Designing an antibody against a Bacillaceae cytoplasmic protein

The target was a cytoplasmic protein from Bacillaceae, or possibly one domain of it: MENHVKKAHRFSLNNRKDLEKDTICGCFYCLKIFSPVEITEWWDNEDTAVCPHCGIDSVIGESSGFPITKMFLKEMHKERF

The starting antibody Fv, numbered sequentially along each chain: VH: QVQLVESGPEMRKPGESLKISCKTSGYISRKEYIAWVRQLPGKGLQWMGIILLSNGDKRYHPSVQGHVTMSTDSSLTTAYLQWSSLKASDTGIYYCARALLLRGGVPIIESWGQGTLVTVSS VL: DIQLTQSPDSLAVSLGERATINCKSSQSLLLTKVGRNALAWYQHKSGQPPKLLFFWASFRQSGVSDRFSGSGSGTDFTLTIDNLQAEDVALYYCQHYLDDVKNFGQGTKLEIK

The predicted pose of the binder on its target:
Amino acid sequence: MENHVKKAHRFSLNNRKDLEKDTICGCFYCLKIFSPVEITEWWDNEDTAVCPHCGIDSVIGESSGFPITKMFLKEMHKERF
Amino acid sequence: QVQLVESGPEMRKPGESLKISCKTSGYISRKEYIAWVRQLPGKGLQWMGIILLSNGDKRYHPSVQGHVTMSTDSSLTTAYLQWSSLKASDTGIYYCARALLLRGGVPIIESWGQGTLVTVSS
Amino acid sequence: DIQLTQSPDSLAVSLGERATINCKSSQSLLLTKVGRNALAWYQHKSGQPPKLLFFWASFRQSGVSDRFSGSGSGTDFTLTIDNLQAEDVALYYCQHYLDDVKNFGQGTKLEIK
Repeated sequence: MENHVKKAHRFSLNNRKDLEKDTICGCFYCLKIFSPVEITEWWDNEDTAVCPHCGIDSVIGESSGFPITKMFLKEMHKERF
Repeated sequence: QVQLVESGPEMRKPGESLKISCKTSGYISRKEYIAWVRQLPGKGLQWMGIILLSNGDKRYHPSVQGHVTMSTDSSLTTAYLQWSSLKASDTGIYYCARALLLRGGVPIIESWGQGTLVTVSS
Repeated sequence: DIQLTQSPDSLAVSLGERATINCKSSQSLLLTKVGRNALAWYQHKSGQPPKLLFFWASFRQSGVSDRFSGSGSGTDFTLTIDNLQAEDVALYYCQHYLDDVKNFGQGTKLEIK
């Protein structure tokens, strides 16, 4: 059985180009929802977003096709962490 | 979700060797560390050191440097703590813990194994 | 290296009251490039592994009750537990992660009065 939450995880890596086009993103560690313009730090050769709130590389944007809601971020947290 | 499962309790005599393990399950990033933390009888938690799973880079607390060795296996899923010659004063509970990398390059201990009781006595 | 001293070593607090635990570091814990203090709090209940409560001094970990709060900066930090419940009986530790040697405080034992 396919797990949508597991598939969503990869959209948190090397996601700079996508996030630069997004208007909303969320962190699935601290569960904050915010604008990608707040992101100031990038890892993996400046290509992976770091959450400006908690400091962990766990950011997913709306262009991933997954819902940017507290509920979905909470499920991602449970799966990843 | 990540789980850390430590090897079972150990009983040894002074001077004997011992290697205990910490096996991770679930997703582990190449940016993540294993920390070792012990609790000796009547004492609080003592940070012993940290090792990067992906390449084995490590740091020891000065009080245990030269006495213990931290290592990882080639699968990058298991960390080890070992003694070549145990002392009675090594008796205690040994926790492994996953440490996440934070901005600024600092790790935090986020989740813990169940602990391994090590008893060293004649 | 940086030393952490907790106070008190032990306290007993009545159910429903407030418990206050202090942690003092020998040096500032401010990580200047981040603008945050590199301090965490842990709860260690008998028979269980330790549990992360806060990092960056005041950032509550997922699953930690709103009755808990972390505060402070520089060298002085506080863990506060409001409306104390029986399940809060535990040892509490602060830890810094500013430099290579990441010392814990000596711990504070919290009991129900």

Plausible as they may look, all the structures and binding effects here were computed, and none was measured.

The first mutant tried heavy-chain Tyr27Phe, and binding dropped, according to the model. In the parent, the best design so far, this CDR-H1 tyrosine packed against the target's Arg80. Phenylalanine kept the ring but made no steady contact. The missing hydroxyl may have helped seat the ring beside the polar arginine. Tyr27 stayed.

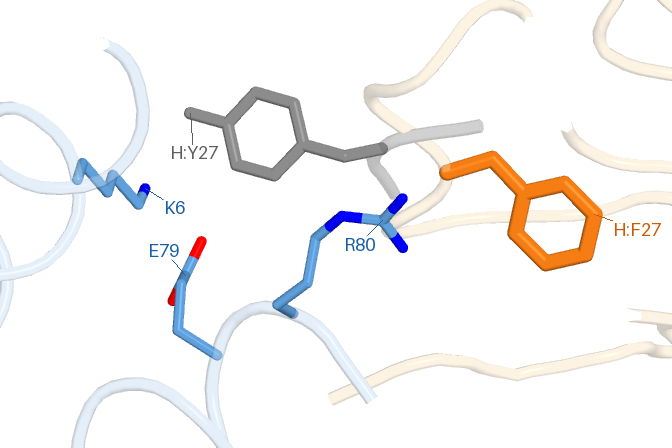
Heavy-chain Tyr27Phe near target Lys6, Glu79 and Arg80, with the old side chain in gray, the new one in orange and target residues in blue. These views use one predicted model apiece and draw its polar contacts as dashes; only those that persist from model to model count as bonds in the text.

Heavy-chain Leu101Ile, compared with the parent, came out far worse in the prediction. Leu101, in CDR-H3, had rested on the target's Trp43, whereas the mutant could not be placed on the target with confidence. Isoleucine is just as large and greasy but branches closer to the backbone, so shape probably mattered here, either for meeting the tryptophan or for arranging the loop. The leucine was kept.

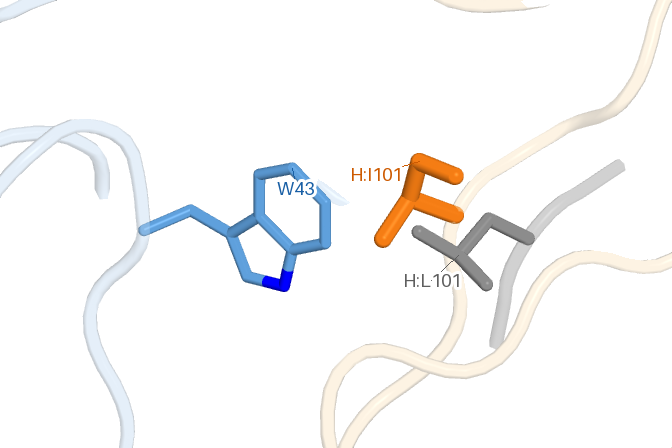
Heavy-chain Leu101Ile beside target Trp43.

Were the binder to take on heavy-chain Tyr27Leu/light-chain Arg36Asp, the expected result would be a loss of binding. Leucine, like phenylalanine, failed to hold the target's Arg80. In CDR-L1, Arg36 had hydrogen-bonded to the backbone of target Pro52 and His53, and aspartate, short and unable to donate such bonds, made no lasting contact. Heavy-chain Arg103 also lost its salt bridge to target Glu41. New contacts elsewhere, including a salt bridge from heavy-chain Arg30 to target Asp44, evidently did not compensate, and both substitutions were dropped.

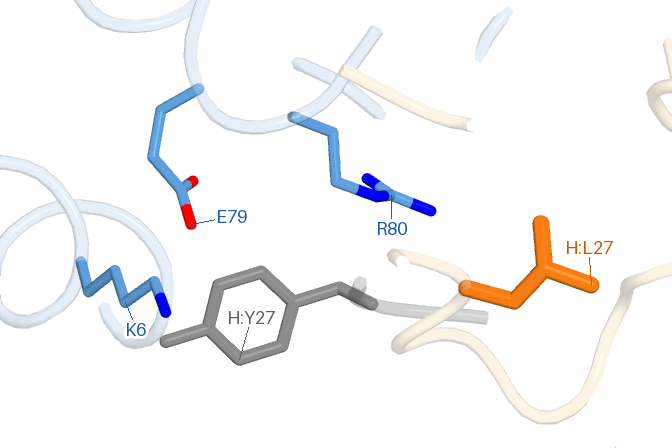
Heavy-chain Tyr27Leu near target Lys6, Glu79 and Arg80.

Against the parent, heavy-chain Lys31Arg/light-chain Gln61Glu was predicted to make a better binder. Arg31, in CDR-H1, did what the lysine had done, packing on target Trp43 and forming salt bridges with Asp44 and Asp57. Its flat, charged tip may suit that mix of aromatic and acidic neighbors. In CDR-L2, Glu61 kept the glutamine's hydrogen bond to target Tyr29 and also packed against it, while heavy-chain Glu110 gave up its own hydrogen bond to that tyrosine. Neither substitution was tested alone, so the credit belonged to the pair, and this mutant became the parent.

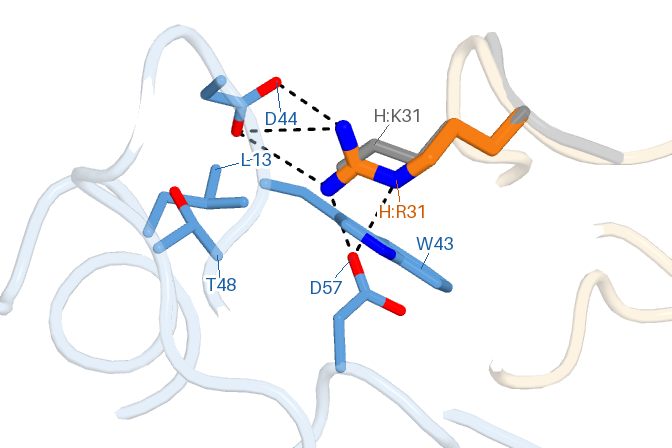
Heavy-chain Lys31Arg among target Trp43, Asp44 and Asp57.

In silico, the affinity of heavy-chain Arg31Glu/light-chain Glu61Phe fell far below the parent's. Glu31 lost the contacts with target Trp43, Asp44 and Asp57, as might be expected of an acid facing two others. Phe61 still packed on target Tyr29 but could not hydrogen-bond to it. The binder also shifted, gaining a contact between light-chain Phe55 and target Ile56 but breaking links to target Lys78, Arg80 and Pro52. Charge repulsion was a likely contributor, though the two substitutions could not be separated. Neither was kept.

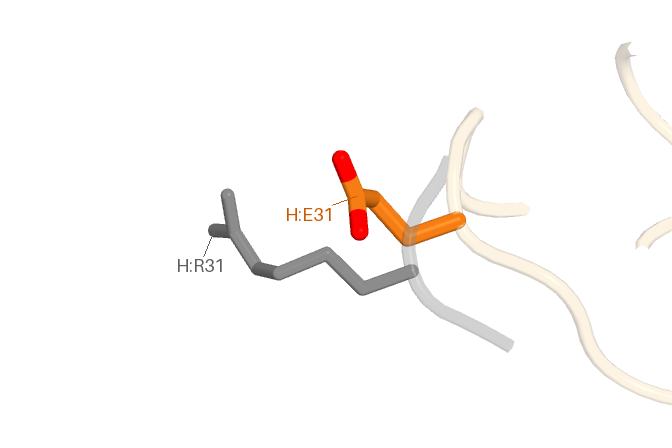
Heavy-chain Arg31Glu, with the old binder laid onto the new pose and no target residue close enough to draw.

With heavy-chain Glu32Asp, modelled binding held about steady. This CDR-H1 glutamate formed a salt bridge with the target's Arg80, and the shorter aspartate did too, presumably because the long, flexible arginine could meet either. With nothing gained, the parent kept Glu32.

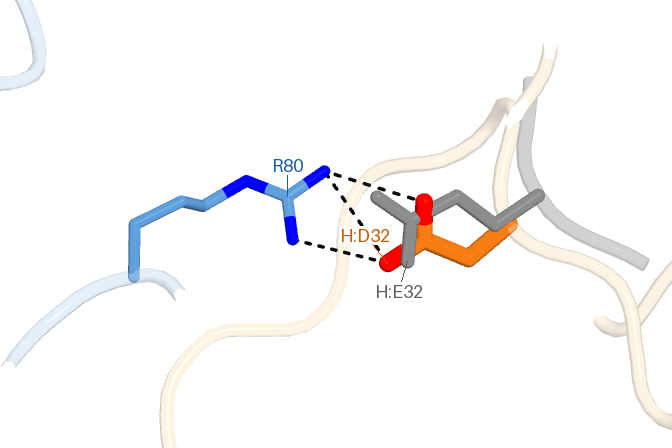
Heavy-chain Glu32Asp beside target Arg80.

Set beside the parent, heavy-chain Leu100Asn/Arg103Ile was computed to be far worse. Both positions lay in CDR-H3. Leu100 had packed on target Tyr29 and Phe81, while Arg103 had paired with Glu41 and lain against Gly55, backbone bonded to backbone. The mutant yielded no reliable pose, so its contacts could not be read. It put a polar group where aromatic rings had met a greasy one and removed the partner of an acid, and either could have been costly. It was set aside.

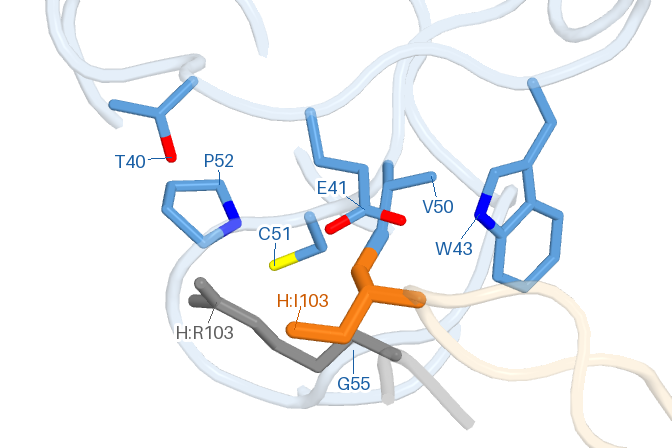
Heavy-chain Arg103Ile near target Glu41, Pro52 and Gly55.

Taking on heavy-chain Glu32Gly/Arg103Glu would, by prediction, bring a large loss of binding. Again the complex could not be modelled confidently. Glycine had no side chain to pair with target Arg80, and glutamate replaced the positive partner of target Glu41 with a like charge. Both mutants that replaced Arg103 fared badly, which suggested it mattered, but each carried a second substitution. The parent was unchanged.

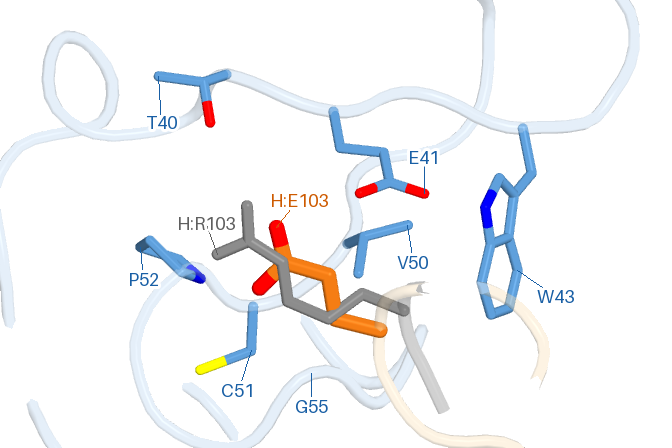
Heavy-chain Arg103Glu, laid onto the earlier design's pose, near target Glu41, Pro52 and Gly55.

Light-chain Phe59Leu was predicted to leave the binder better than its parent. At this CDR-L2 position, both phenylalanine and leucine packed on the target's Cys54, so the contacts alone did not explain the gain. A smaller, more flexible nonpolar side chain may simply have fitted more comfortably. Leu59 was carried forward in the new parent.

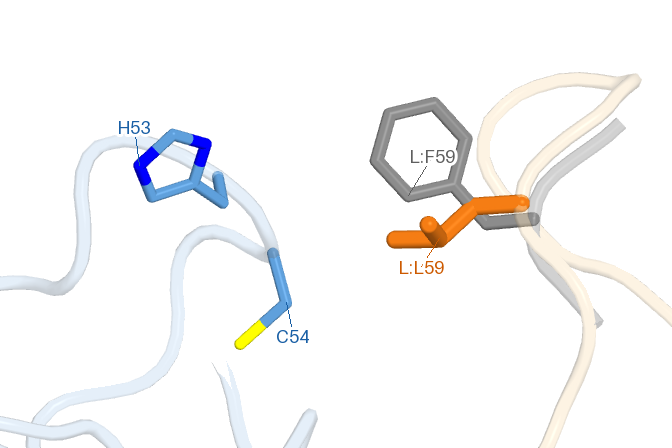
Light-chain Phe59Leu beside target His53 and Cys54.

The computed affinity of heavy-chain Leu100Ile/light-chain Leu59Asp declined steeply relative to the parent. Ile100 still packed on target Tyr29 and Phe81 and even reached Ile56, but Asp59 only grazed His53 and Cys54. Hydrogen bonds to the target backbone also went, from heavy-chain Arg98 to Phe81 and from light-chain Arg36 to Pro52. A charge was probably a poor replacement for nonpolar packing at Cys54, although the isoleucine could also have disturbed CDR-H3. Both leucines stayed.

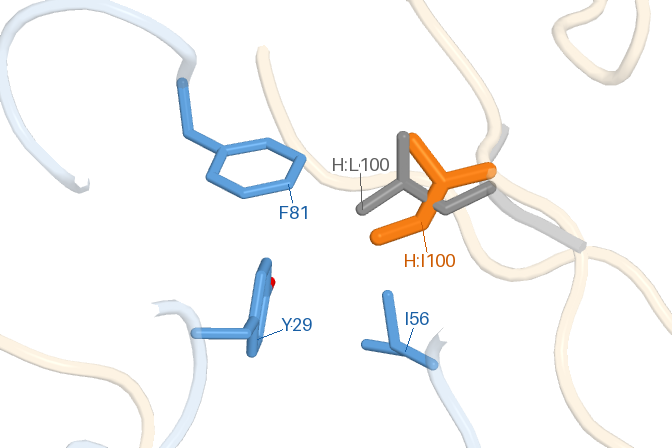
Heavy-chain Leu100Ile among target Tyr29, Ile56 and Phe81.

Heavy-chain Pro107Glu was tried next, and predicted binding stayed about level. Neither residue made a steady contact with the target from this part of CDR-H3, which probably explained why such a different side chain was tolerated. The parent retained its proline.

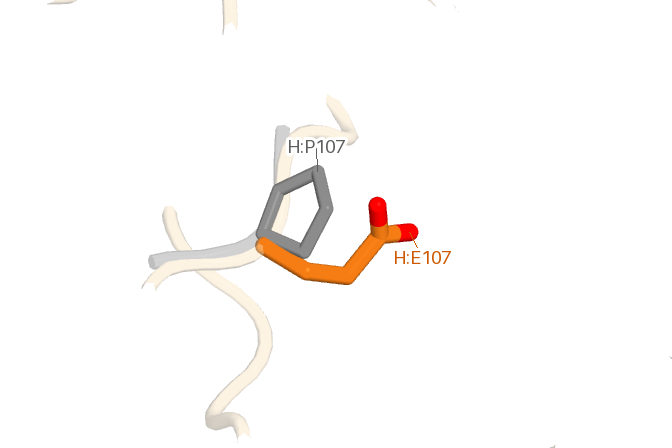
Heavy-chain Pro107Glu, with no target residue close enough to draw.

Heavy-chain Glu32Asp/light-chain Arg36Lys, compared with the parent, was roughly equivalent in the model. This time Asp32 made no steady contact with target Arg80. Lys36 merely brushed target His53, giving up the arginine's backbone hydrogen bonds, and heavy-chain Arg98 lost its bond to target Phe81. The even outcome was hard to read from these losses, but it suggested that those links were individually dispensable. Neither substitution was adopted.

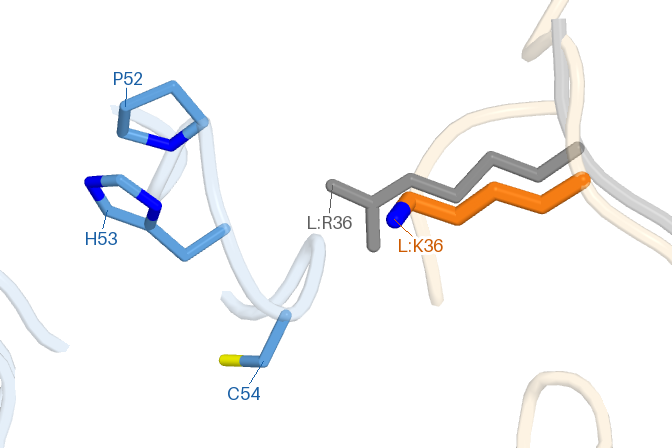
Light-chain Arg36Lys near target Pro52, His53 and Cys54.

Were the binder to carry light-chain Arg36Lys/Tyr97Phe, the model would expect essentially no change in binding. Lysine again traded the hydrogen bonds to target Pro52 and His53 for a glancing contact with His53. Position 97, in CDR-L3, had no steady target contact with either ring. Keeping a positive charge at position 36 may have been enough, though the earlier aspartate mutant had also altered heavy-chain Tyr27 and could not settle the point. The parent stood.

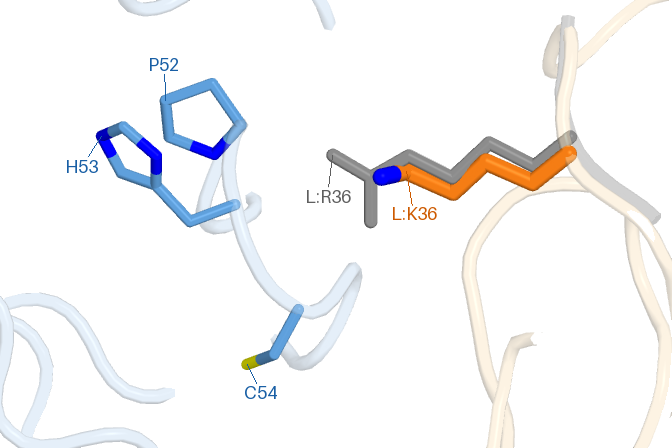
Light-chain Arg36Lys beside target Pro52, His53 and Cys54.

Against the parent, heavy-chain Gly104Arg/light-chain Phe55Leu was predicted to make a much poorer binder. In CDR-H3, Gly104 had scarcely reached target Glu41, and Arg104 hydrogen-bonded to it through its backbone, without a salt bridge. Phe55, a framework residue, had packed on target Tyr29 and Cys54, but leucine only skimmed Tyr29. Heavy-chain Leu100 gained a contact with target Ile56. The lost aromatic packing was a plausible cause, as was the loss of glycine's flexibility, and both substitutions were discarded.

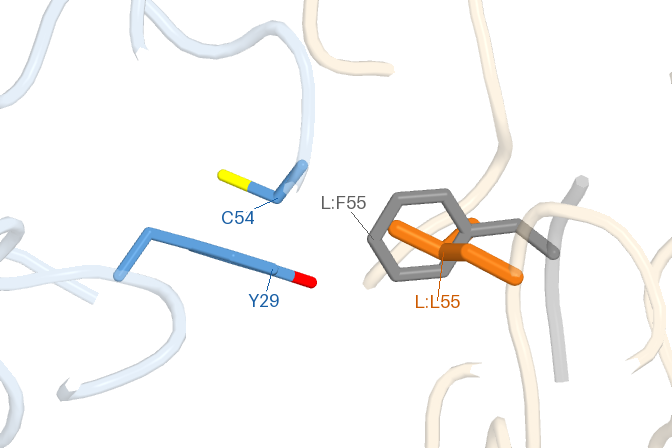
Light-chain Phe55Leu near target Tyr29 and Cys54.

In silico, heavy-chain Arg98Tyr/light-chain Phe55Ile showed lower affinity than the parent. Arg98, in CDR-H3, had hydrogen-bonded to the backbone of target Phe81 while sitting close to the like charge of Arg80. Tyrosine exchanged that arrangement for a hydrogen bond to Arg80. Ile55, meanwhile, made only faint contact with target Tyr29 and Cys54. Both aliphatic replacements for Phe55 had thus packed poorly, hinting that the site needed a broad ring, though neither was tested alone. The parent was retained.

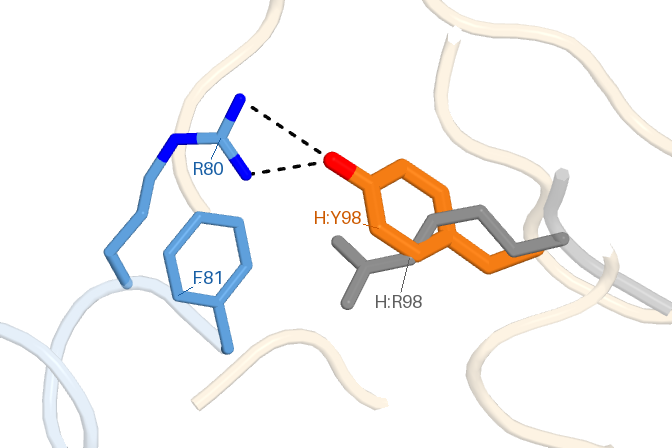
Heavy-chain Arg98Tyr beside target Arg80 and Phe81.

The best design overall carried heavy-chain Lys31Arg and light-chain Phe59Leu/Gln61Glu. It was predicted to bind better than the start, with a confidently modelled interface.

Its sequence was: VH: QVQLVESGPEMRKPGESLKISCKTSGYISRREYIAWVRQLPGKGLQWMGIILLSNGDKRYHPSVQGHVTMSTDSSLTTAYLQWSSLKASDTGIYYCARALLLRGGVPIIESWGQGTLVTVSS VL: DIQLTQSPDSLAVSLGERATINCKSSQSLLLTKVGRNALAWYQHKSGQPPKLLFFWASLRESGVSDRFSGSGSGTDFTLTIDNLQAEDVALYYCQHYLDDVKNFGQGTKLEIK

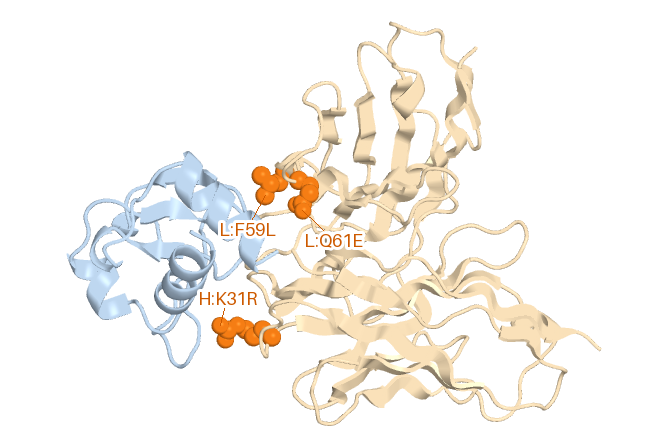
The whole final complex, with the target in pale blue, the binder in pale orange and the side chains that differ from the start as orange spheres.

For this target, the predictions favored well-shaped nonpolar side chains against its aromatic residues and Cys54. In the heavy chain, that meant Leu101 on target Trp43, Leu100 on Tyr29 and Phe81, and the unvaried Leu102 on Ile56. In the light chain, it meant Phe55 across target Tyr29 and Cys54, with leucine preferred to phenylalanine at position 59. Around that packing, they favored positive heavy-chain residues facing the target's acids, Arg31 at Asp44 and Asp57 and Arg103 at Glu41, along with heavy-chain Tyr27 on target Arg80 and light-chain Glu61 at target Tyr29. Heavy-chain position 32 accepted either acid, light-chain position 36 either arginine or lysine, and heavy-chain position 107 tolerated glutamate.

The clearest things to avoid, by prediction, were isoleucine at heavy-chain position 101 and losing the tyrosine at heavy-chain position 27. On the weaker evidence of paired substitutions, the predictions also disfavored acids at heavy-chain positions 31 and 103 or light-chain positions 36 and 59, and aliphatic replacements for light-chain Phe55.